Substitutions in a nanobody against a PAS/PAC sensor hybrid histidine kinase

The target was a PAS/PAC sensor hybrid histidine kinase from Burkholderiaceae, possibly a single domain of it: MIRALLVDDDVGPLEAIREVFEIHGFQVIVSNNGKSGLNEALQSLPDLVLTDWEMPQLDGVSLCRALRGNPRFGGVPLILISGKSPPPDGHLWDVFFKKPVDIRALEEVIRRLKRRRTD

The starting nanobody, numbered sequentially along the chain, was: QVKLEESGGGLVQAGGSLRLSCAASGSVSTIFVMGWFRQAPGKEREFVADIIIRIGKTYYADSVKGRFTIYRDNYKNTVYLQMNSLKPEDTAVYYCNALSNTGTEDYWGQGTQVTVSS

Folding the sequences together gives this model.
């Protein structure tokens, strides 16, 4: 089963996103800040990470940077979401969604990502 | 906006090889994933292979796994599909495809014909 790690300090707004991932067959793991998200990624080795940008402890851009610098995550897609325009470090993630997240766009990305589990 | 141009199709005997190329131009830094679909006469377009541009992760349809290889030349913004051990069942128009890093723009090339004779 494909594992998705969702990281956001306010887990309420992620429920629609969680449901979309679960409908597409992902096991969803949720962390409520960037530091616990990083620890969870290292522990569970998810197949993808979706993170909110603005979070206490470790923000989403810093989380992406940490994961990108770790060879164990070289093949793991990173999705960043935010209420603001994309941050200037646009090469640290693979996909960006501005809130409110367009569910149709999310589903299109998810369809491309779930095929990756076999190779 | 992104524009995709395919090349490399043609006629080949069964067991032979071809390499398809897809050159991307325009806003190429916005591409999340590039790949190939194909459509045989009277059939639906089907997925062949793709590659996530930033991380190089690839995925293949079961029907081509082990025979086809997708890879990217980042300096040329070009994706290649090396097709080996070709079968008549591989005969189709092959389309290059790209999805933007926002998930909202889905780009298609014009297609290139691959014909495999027995």
């Amino acid at each position: 089963m494909i594992r998705a790690l969702l990281v956001d300090d306010d887990v309420g707004p992620l429920e629609a996103i969680r449901e979309v991932f679960e409908i597409h067959g992902f096991q969803v793991i949720v962390s409520n800040n960037g530091k616990s998200g990083l620890n969870e990624a290292l522990q569970s080795l998810p197949d993808l990470v979706l993170t909110d940008w603005e979070m206490p402890q470790l923000d989403g851009v810093s989380l992406c940077r940490a994961l990108r610098g770790n060879p164990r995550f070289g093949g793991v897609p990173l999705i960043l979401i935010s209420g603001k325009s994309p941050p200037p470090d646009g090469h640290l993630w693979d996909v960006f969604f501005k809130k409110p997240v367009d569910i149709r766009a999310l589903e299109e990305v998810i369809r491309r990502l779930k095929r990756r589990r076999t190779d | 906006q992104v524009k995709l141009e395919e090349s490399g199709g043609g006629l080949v005997q069964a067991g032979g090889s071809l390499r398809l190329s897809c050159a991307a131009s325009g806003s190429v830094s916005t591409i999340f994933v590039m790949g190939w679909f194909r459509q045989a006469p009277g059939k639906e377009r089907e997925f062949v292979a793709d590659i996530i541009i930033r991380i190089g992760k690839t995925y293949y349809a079961d029907s081509v796994k082990g025979r086809f290889t997708i890879y990217r030349d980042n300096y040329k913004n070009t994706v290649y599909l090396q097709m080996n051990s070709l079968k008549p069942e591989d005969t189709a128009v092959y389309y290059c495809n790209a999805l933007s890093n926002t998930g909202t723009e889905d780009y298609w090339g014009q297609g290139t014909q691959v014909t495999v004779s027995s």

All structures and effects on binding described here came from computation, not experiment.

The first variant had valine in place of Phe32, glutamine in place of Val33 and phenylalanine in place of Asn101. Phe32 had rested against target Asp94, Val95, Val109 and Leu113, Val33 had touched target Arg112, and Asn101 had shared a backbone hydrogen bond with target Phe96. With these substitutions, the predicted grip was far worse. No reliable binding pose emerged, and no single change could be blamed.

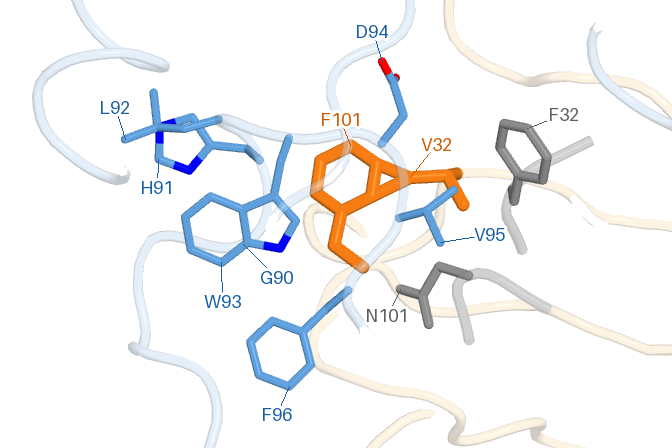
Valine in place of Phe32 and phenylalanine in place of Asn101 near target Asp94, Val95 and Phe96, with old side chains gray, new ones orange and target residues blue. Throughout, dashed lines are the polar contacts of just the one model drawn; a bond that most other predictions lack is treated as absent in the text.

Next came tryptophan in place of Phe32, aspartate in place of Val33 and tyrosine in place of Lys57. The old residues had touched the target's Val95/Val109/Leu113 patch, Arg112 and Arg116, respectively. The combination was expected to make a far looser binder than the parent sequence. It gave no dependable pose from which to read a cause.

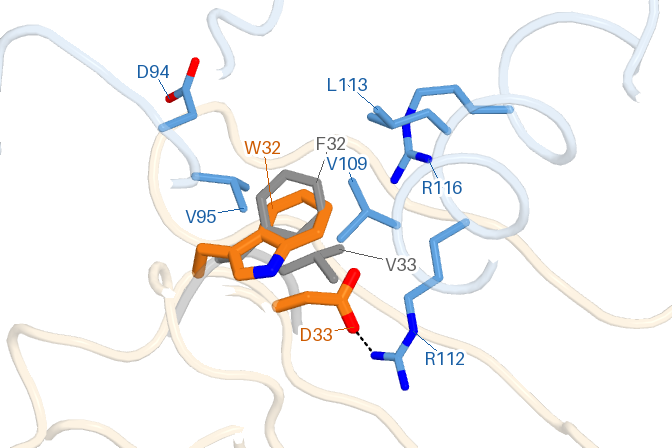
Tryptophan in place of Phe32 and aspartate in place of Val33, with target Val95, Val109, Arg112 and Leu113.

Valine in place of Phe32 was then tried alone, removing the CDR1 ring from that hydrophobic patch. It hurt predicted binding badly and left the pose uncertain. Valine was probably too short to span the patch in the starting orientation.

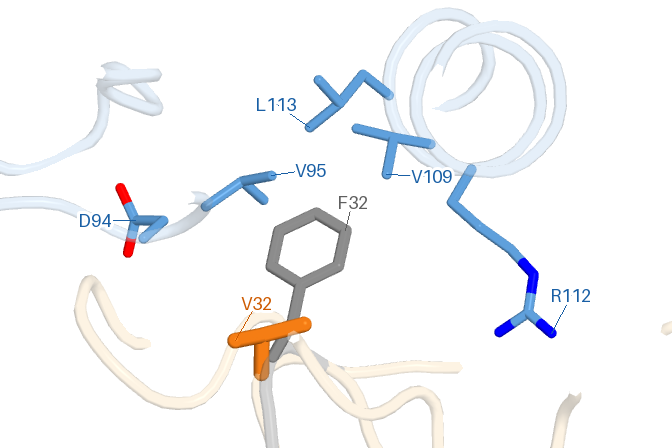
Valine in place of Phe32, overlaid on the parent's pose, with target Val95, Val109 and Leu113.

Tryptophan in place of Leu99 enlarged a CDR3 residue that had lain against the target helix at Glu108, Val109 and Arg112. Versus the parent sequence, modelled binding was far worse. The nanobody could not be placed with confidence, perhaps because the indole was too bulky for that space.

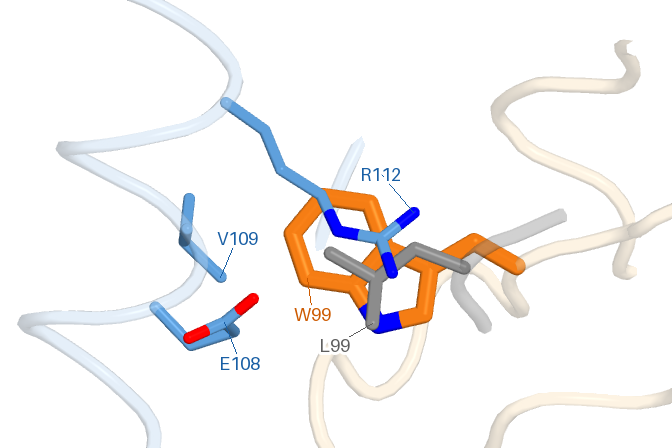
Tryptophan in place of Leu99, with target Glu108, Val109 and Arg112.

Aspartate in place of Thr102 altered a CDR3 residue that had only grazed target Phe96, Phe97 and Ala105. When assessed, the variant was predicted to bind more strongly, and it became the parent sequence. Aspartate grazed the same three residues, so the contacts did not explain the gain.

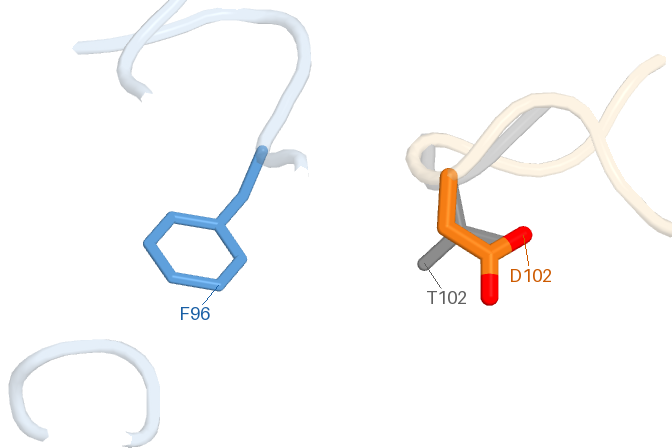
Aspartate in place of Thr102, with target Phe96.

Tryptophan in place of Val33, tyrosine in place of Thr58 and asparagine in place of Leu99 came together. Val33 and Leu99 had both touched target Arg112, while Thr58 had no lasting contact. With these changes, the computed grip was far worse, and no trustworthy pose remained. Crowding at position 33 or lost hydrophobic contact at 99 may have contributed.

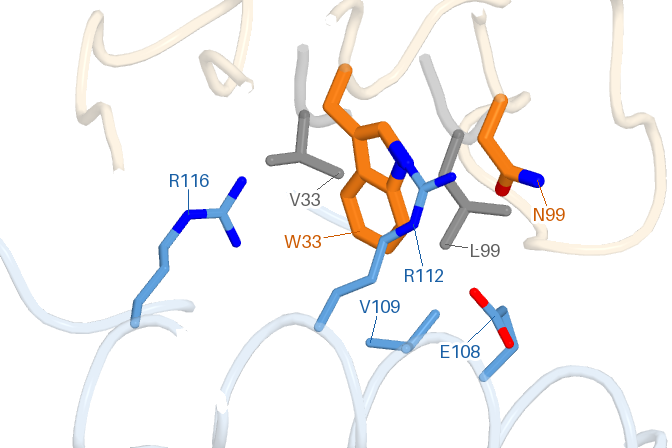
Tryptophan in place of Val33 and asparagine in place of Leu99, with target Glu108, Val109 and Arg112.

Another variant combined valine in place of Phe32, on the hydrophobic patch, with tyrosine in place of Thr58 and valine in place of Ser100, where neither old residue had a steady partner. It was predicted to be a far looser binder than the parent sequence. Val32 reached only target Asp94 and Val95, and the other new residues made glancing contacts. The pose shifted, bringing binder Phe37 and Asp50 onto target Arg112 but breaking that arginine's salt bridge with binder Asp106.

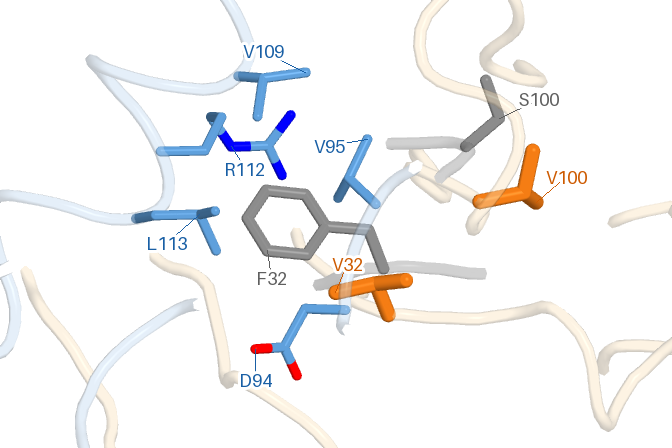
Valine in place of both Phe32 and Ser100, with target Asp94, Val95 and Arg112.

Then came serine in place of Lys57, tyrosine in place of Thr58 and threonine in place of Asp106. In this parent, Lys57 had touched target Gly75, Thr58 had no regular partner, and Asp106 had paired with target Arg112 near the like-charged Glu108. The substitutions helped predicted binding, and all three were carried forward. Ser57 met target Arg116, while Tyr58 lay along target Arg117, Thr118 and Asp119 and formed a backbone hydrogen bond with Arg117. Thr106 only brushed the helix. Added contact with the target's tail and less repulsion from its Glu108 may have outweighed the loss of salt bridges to its Arg112 and Arg115.

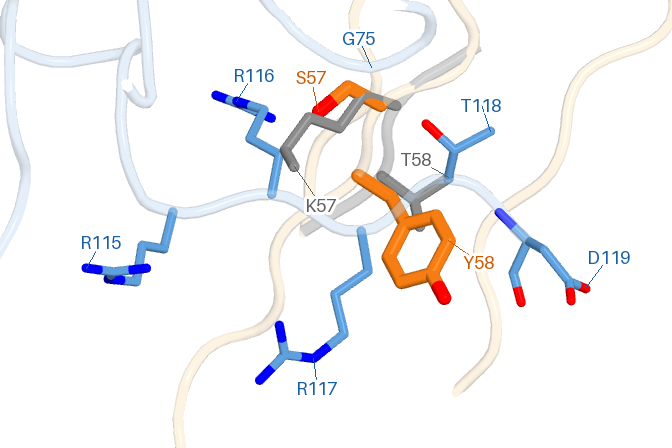
Tyrosine in place of Thr58 and serine in place of Lys57, with target Gly75 and Arg115 through Asp119.

The next variant had asparagine in place of Val33, isoleucine in place of Ser57 and phenylalanine in place of Tyr58, replacing residues that had touched target Arg112, Arg116 and the tail, respectively. Versus the parent sequence, it was predicted to bind far worse. Asn33 hydrogen-bonded to Arg112 and Ile57 still met Arg116, but Phe58 kept only the contact with target Asp119. The weaker hold on the tail was one possible cause.

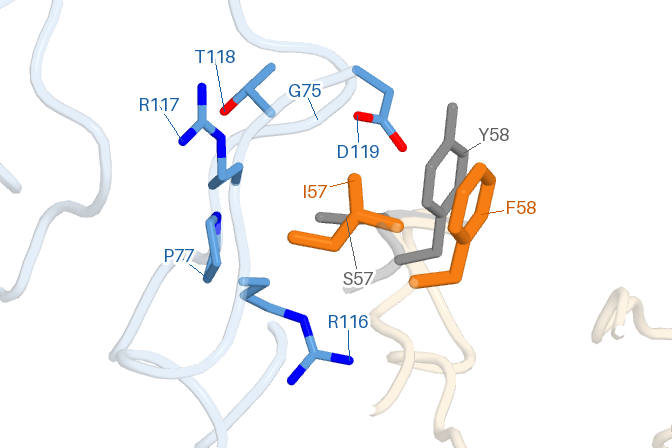
Phenylalanine in place of Tyr58 and isoleucine in place of Ser57, with target Arg116 through Asp119.

Valine in place of Phe32 was tried alone on this parent, where the ring had touched target Asp94, Val95, Val109, Arg112 and Leu113. The variant was computed to bind far less strongly. Valine lost the three helix residues, and a new salt bridge from binder Asp50 to target Arg112 apparently did not compensate.

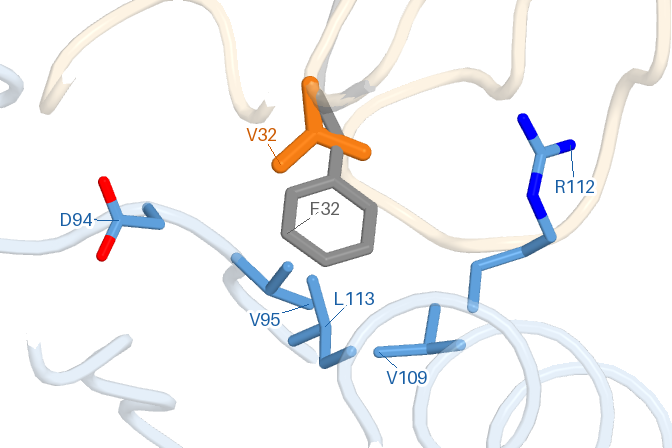
Valine in place of Phe32, with target Asp94, Val95, Val109, Arg112 and Leu113.

Proline in place of Arg54, lysine in place of Ala98 and glutamine in place of Asn101 followed. On the target, Arg54 had touched His91 and bonded to the Trp93 backbone, Ala98 had grazed Arg112, and Asn101 had paired with the Phe96 backbone. With these substitutions, the modelled grip was far worse. Gln101 added hydrogen bonds to the backbone of target Trp93 and Asp94, Pro54 touched Asp94, and Lys98 found no steady partner. Binder Ile52 and Ile55 lost contacts, so proline may have distorted CDR2.

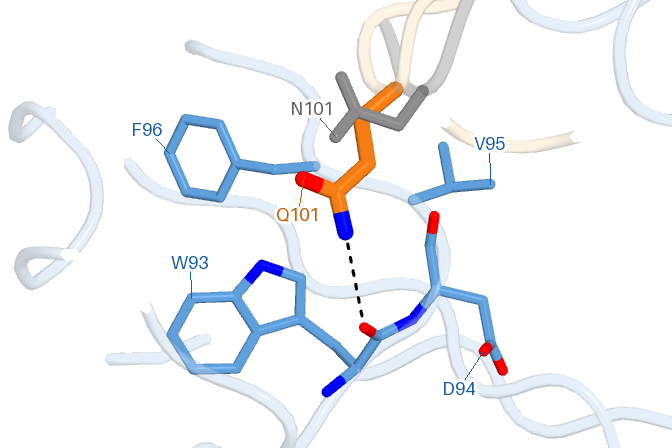
Glutamine in place of Asn101, with target Trp93 through Phe96.

Valine in place of Phe32 and valine in place of Ser100 were next joined by lysine in place of Glu105. Of the old residues, only Phe32, on the hydrophobic patch, had consistently touched the target. The set was expected to make a tighter binder, and it became the parent sequence. Val32 touched target Asp94 and Val95, Val100 grazed Val95, and Lys105 made no lasting contact. The pose shifted: binder Phe37 settled on target Arg112, and binder Asp50 traded its salt bridge with target Arg116 for ones with Arg112 and Arg115. This arrangement may have made the ring dispensable. However, an earlier variant with both valines had also shifted and fared badly, so the gain seemed to depend on the surrounding sequence.

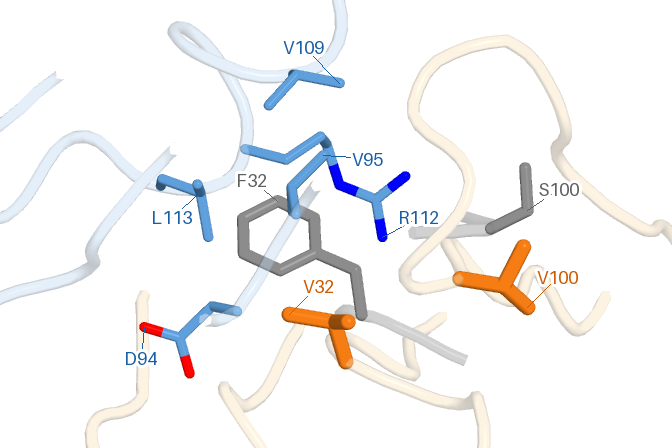
Valine in place of both Phe32 and Ser100, with target Val95, Val109 and Arg112.

Isoleucine in place of Leu99 moved the branch point of a side chain that had touched target Val109 and Arg112. It left predicted binding about unchanged and was not kept. Isoleucine made both contacts, suggesting that either aliphatic shape fitted.

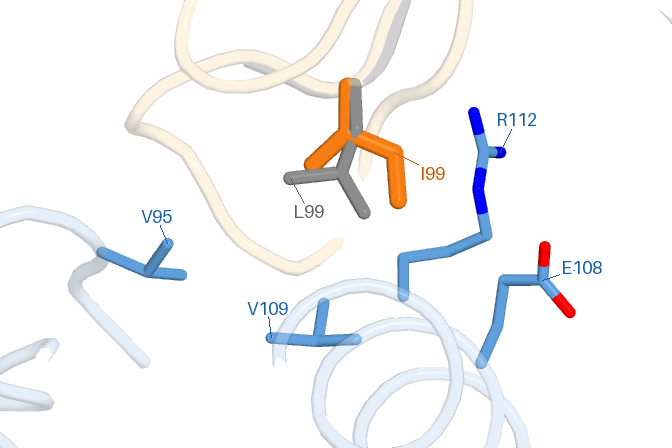
Isoleucine in place of Leu99, with target Val109 and Arg112.

Another variant had tryptophan in place of both Met34 and Asp50, and aspartate in place of Arg54. On the target, Met34 had grazed Arg112, Asp50 had paired with Arg112 and Arg115, and Arg54 had paired with Asp94 and bonded to the Gly74 and Val76 backbone, close to Arg68. Versus the parent sequence, computed binding was far worse, with no credible pose. Losing the salt bridges was a plausible cause, though the added bulk may also have mattered.

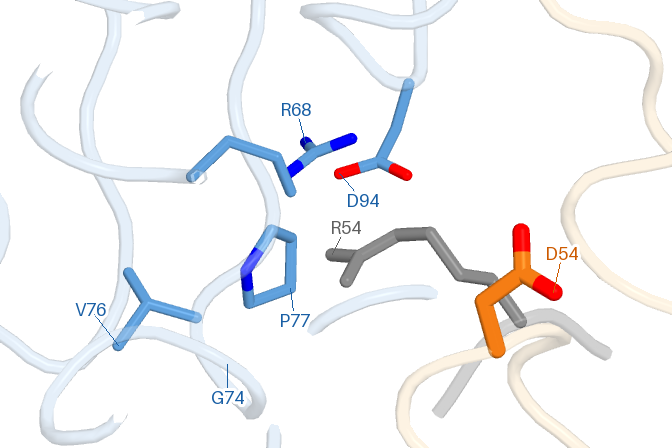
Aspartate in place of Arg54, overlaid on the parent's pose, with target Arg68, Gly74, Val76 and Asp94.

Aspartate in place of Gly35, phenylalanine in place of Tyr59 and valine in place of Asp102 were tried together. Tyr59 had leaned on target Arg115, while Gly35 and Asp102 had brushed target Arg112 and Phe96, respectively. The variant was predicted to bind far less strongly than the parent sequence. Phe59 and Val102 made only faint contacts. Asp35 formed a salt bridge with Arg112, but binder Asp50 lost its own and Phe37 came away, so the new charge seemed merely to displace existing partners.

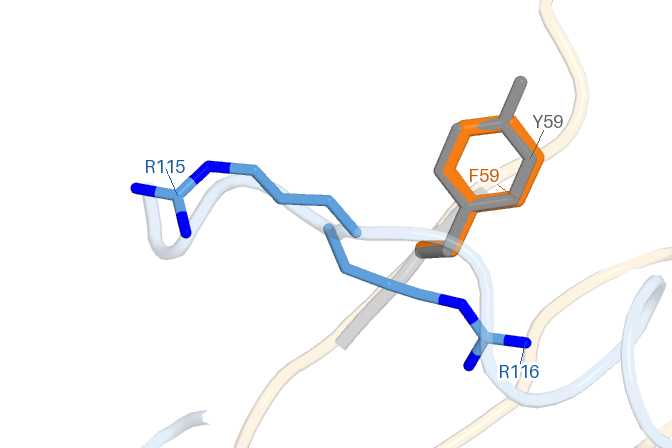
Phenylalanine in place of Tyr59, with target Arg115 and Arg116.

Methionine in place of Val33 lengthened a side chain that had rested on target Arg112. With it, the predicted grip was far worse. Methionine still touched Arg112, but binder Val32 lost target Val95, and binder Ile52 moved from target Leu113 and Arg115 to Arg116. The longer chain probably pushed its neighbours out of position.

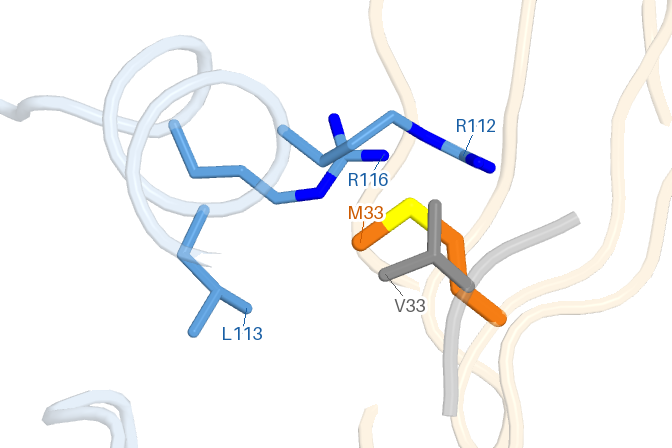
Methionine in place of Val33, with target Arg112, Leu113 and Arg116.

The best design carried Val32, Ser57, Tyr58, Val100, Asp102, Lys105 and Thr106, and was predicted to bind far better than the start: QVKLEESGGGLVQAGGSLRLSCAASGSVSTIVVMGWFRQAPGKEREFVADIIIRIGSYYYADSVKGRFTIYRDNYKNTVYLQMNSLKPEDTAVYYCNALVNDGTKTYWGQGTQVTVSS

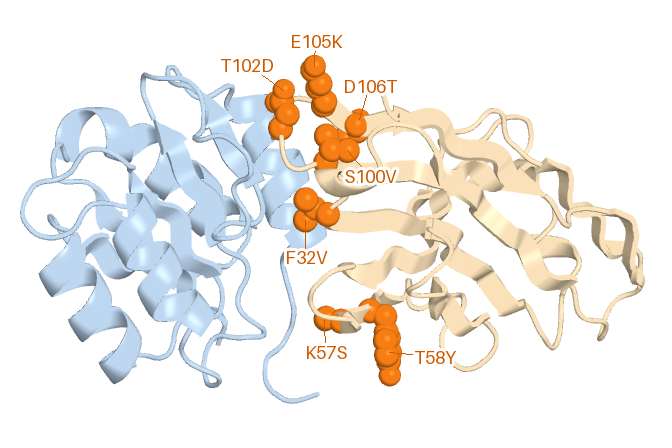
The final complex, with the target pale blue, the binder pale orange and the substituted side chains as orange spheres.

Overall, the predictions favored surrounding target Arg112 with a compact Val33, an aromatic Phe37, a hydrogen-bonding Asn97 and leucine or isoleucine at binder position 99. In CDR2, the preferred design offered acidic Asp50 to target Arg112 and Arg115, basic Arg54 to target Asp94, and Ile52, Ser57 and Tyr59 to target Arg115. Its Ile55 covered target Gly75 and Pro77, and its Asn101 and Gly103 made backbone bonds with target Phe96. Aspartate was favored over threonine at binder position 102 for no evident reason. The predictions argued against tryptophan at 99, methionine at 33 and shrinking Phe32 on its own; valine there was favored only in a shifted pose, alongside the other retained substitutions.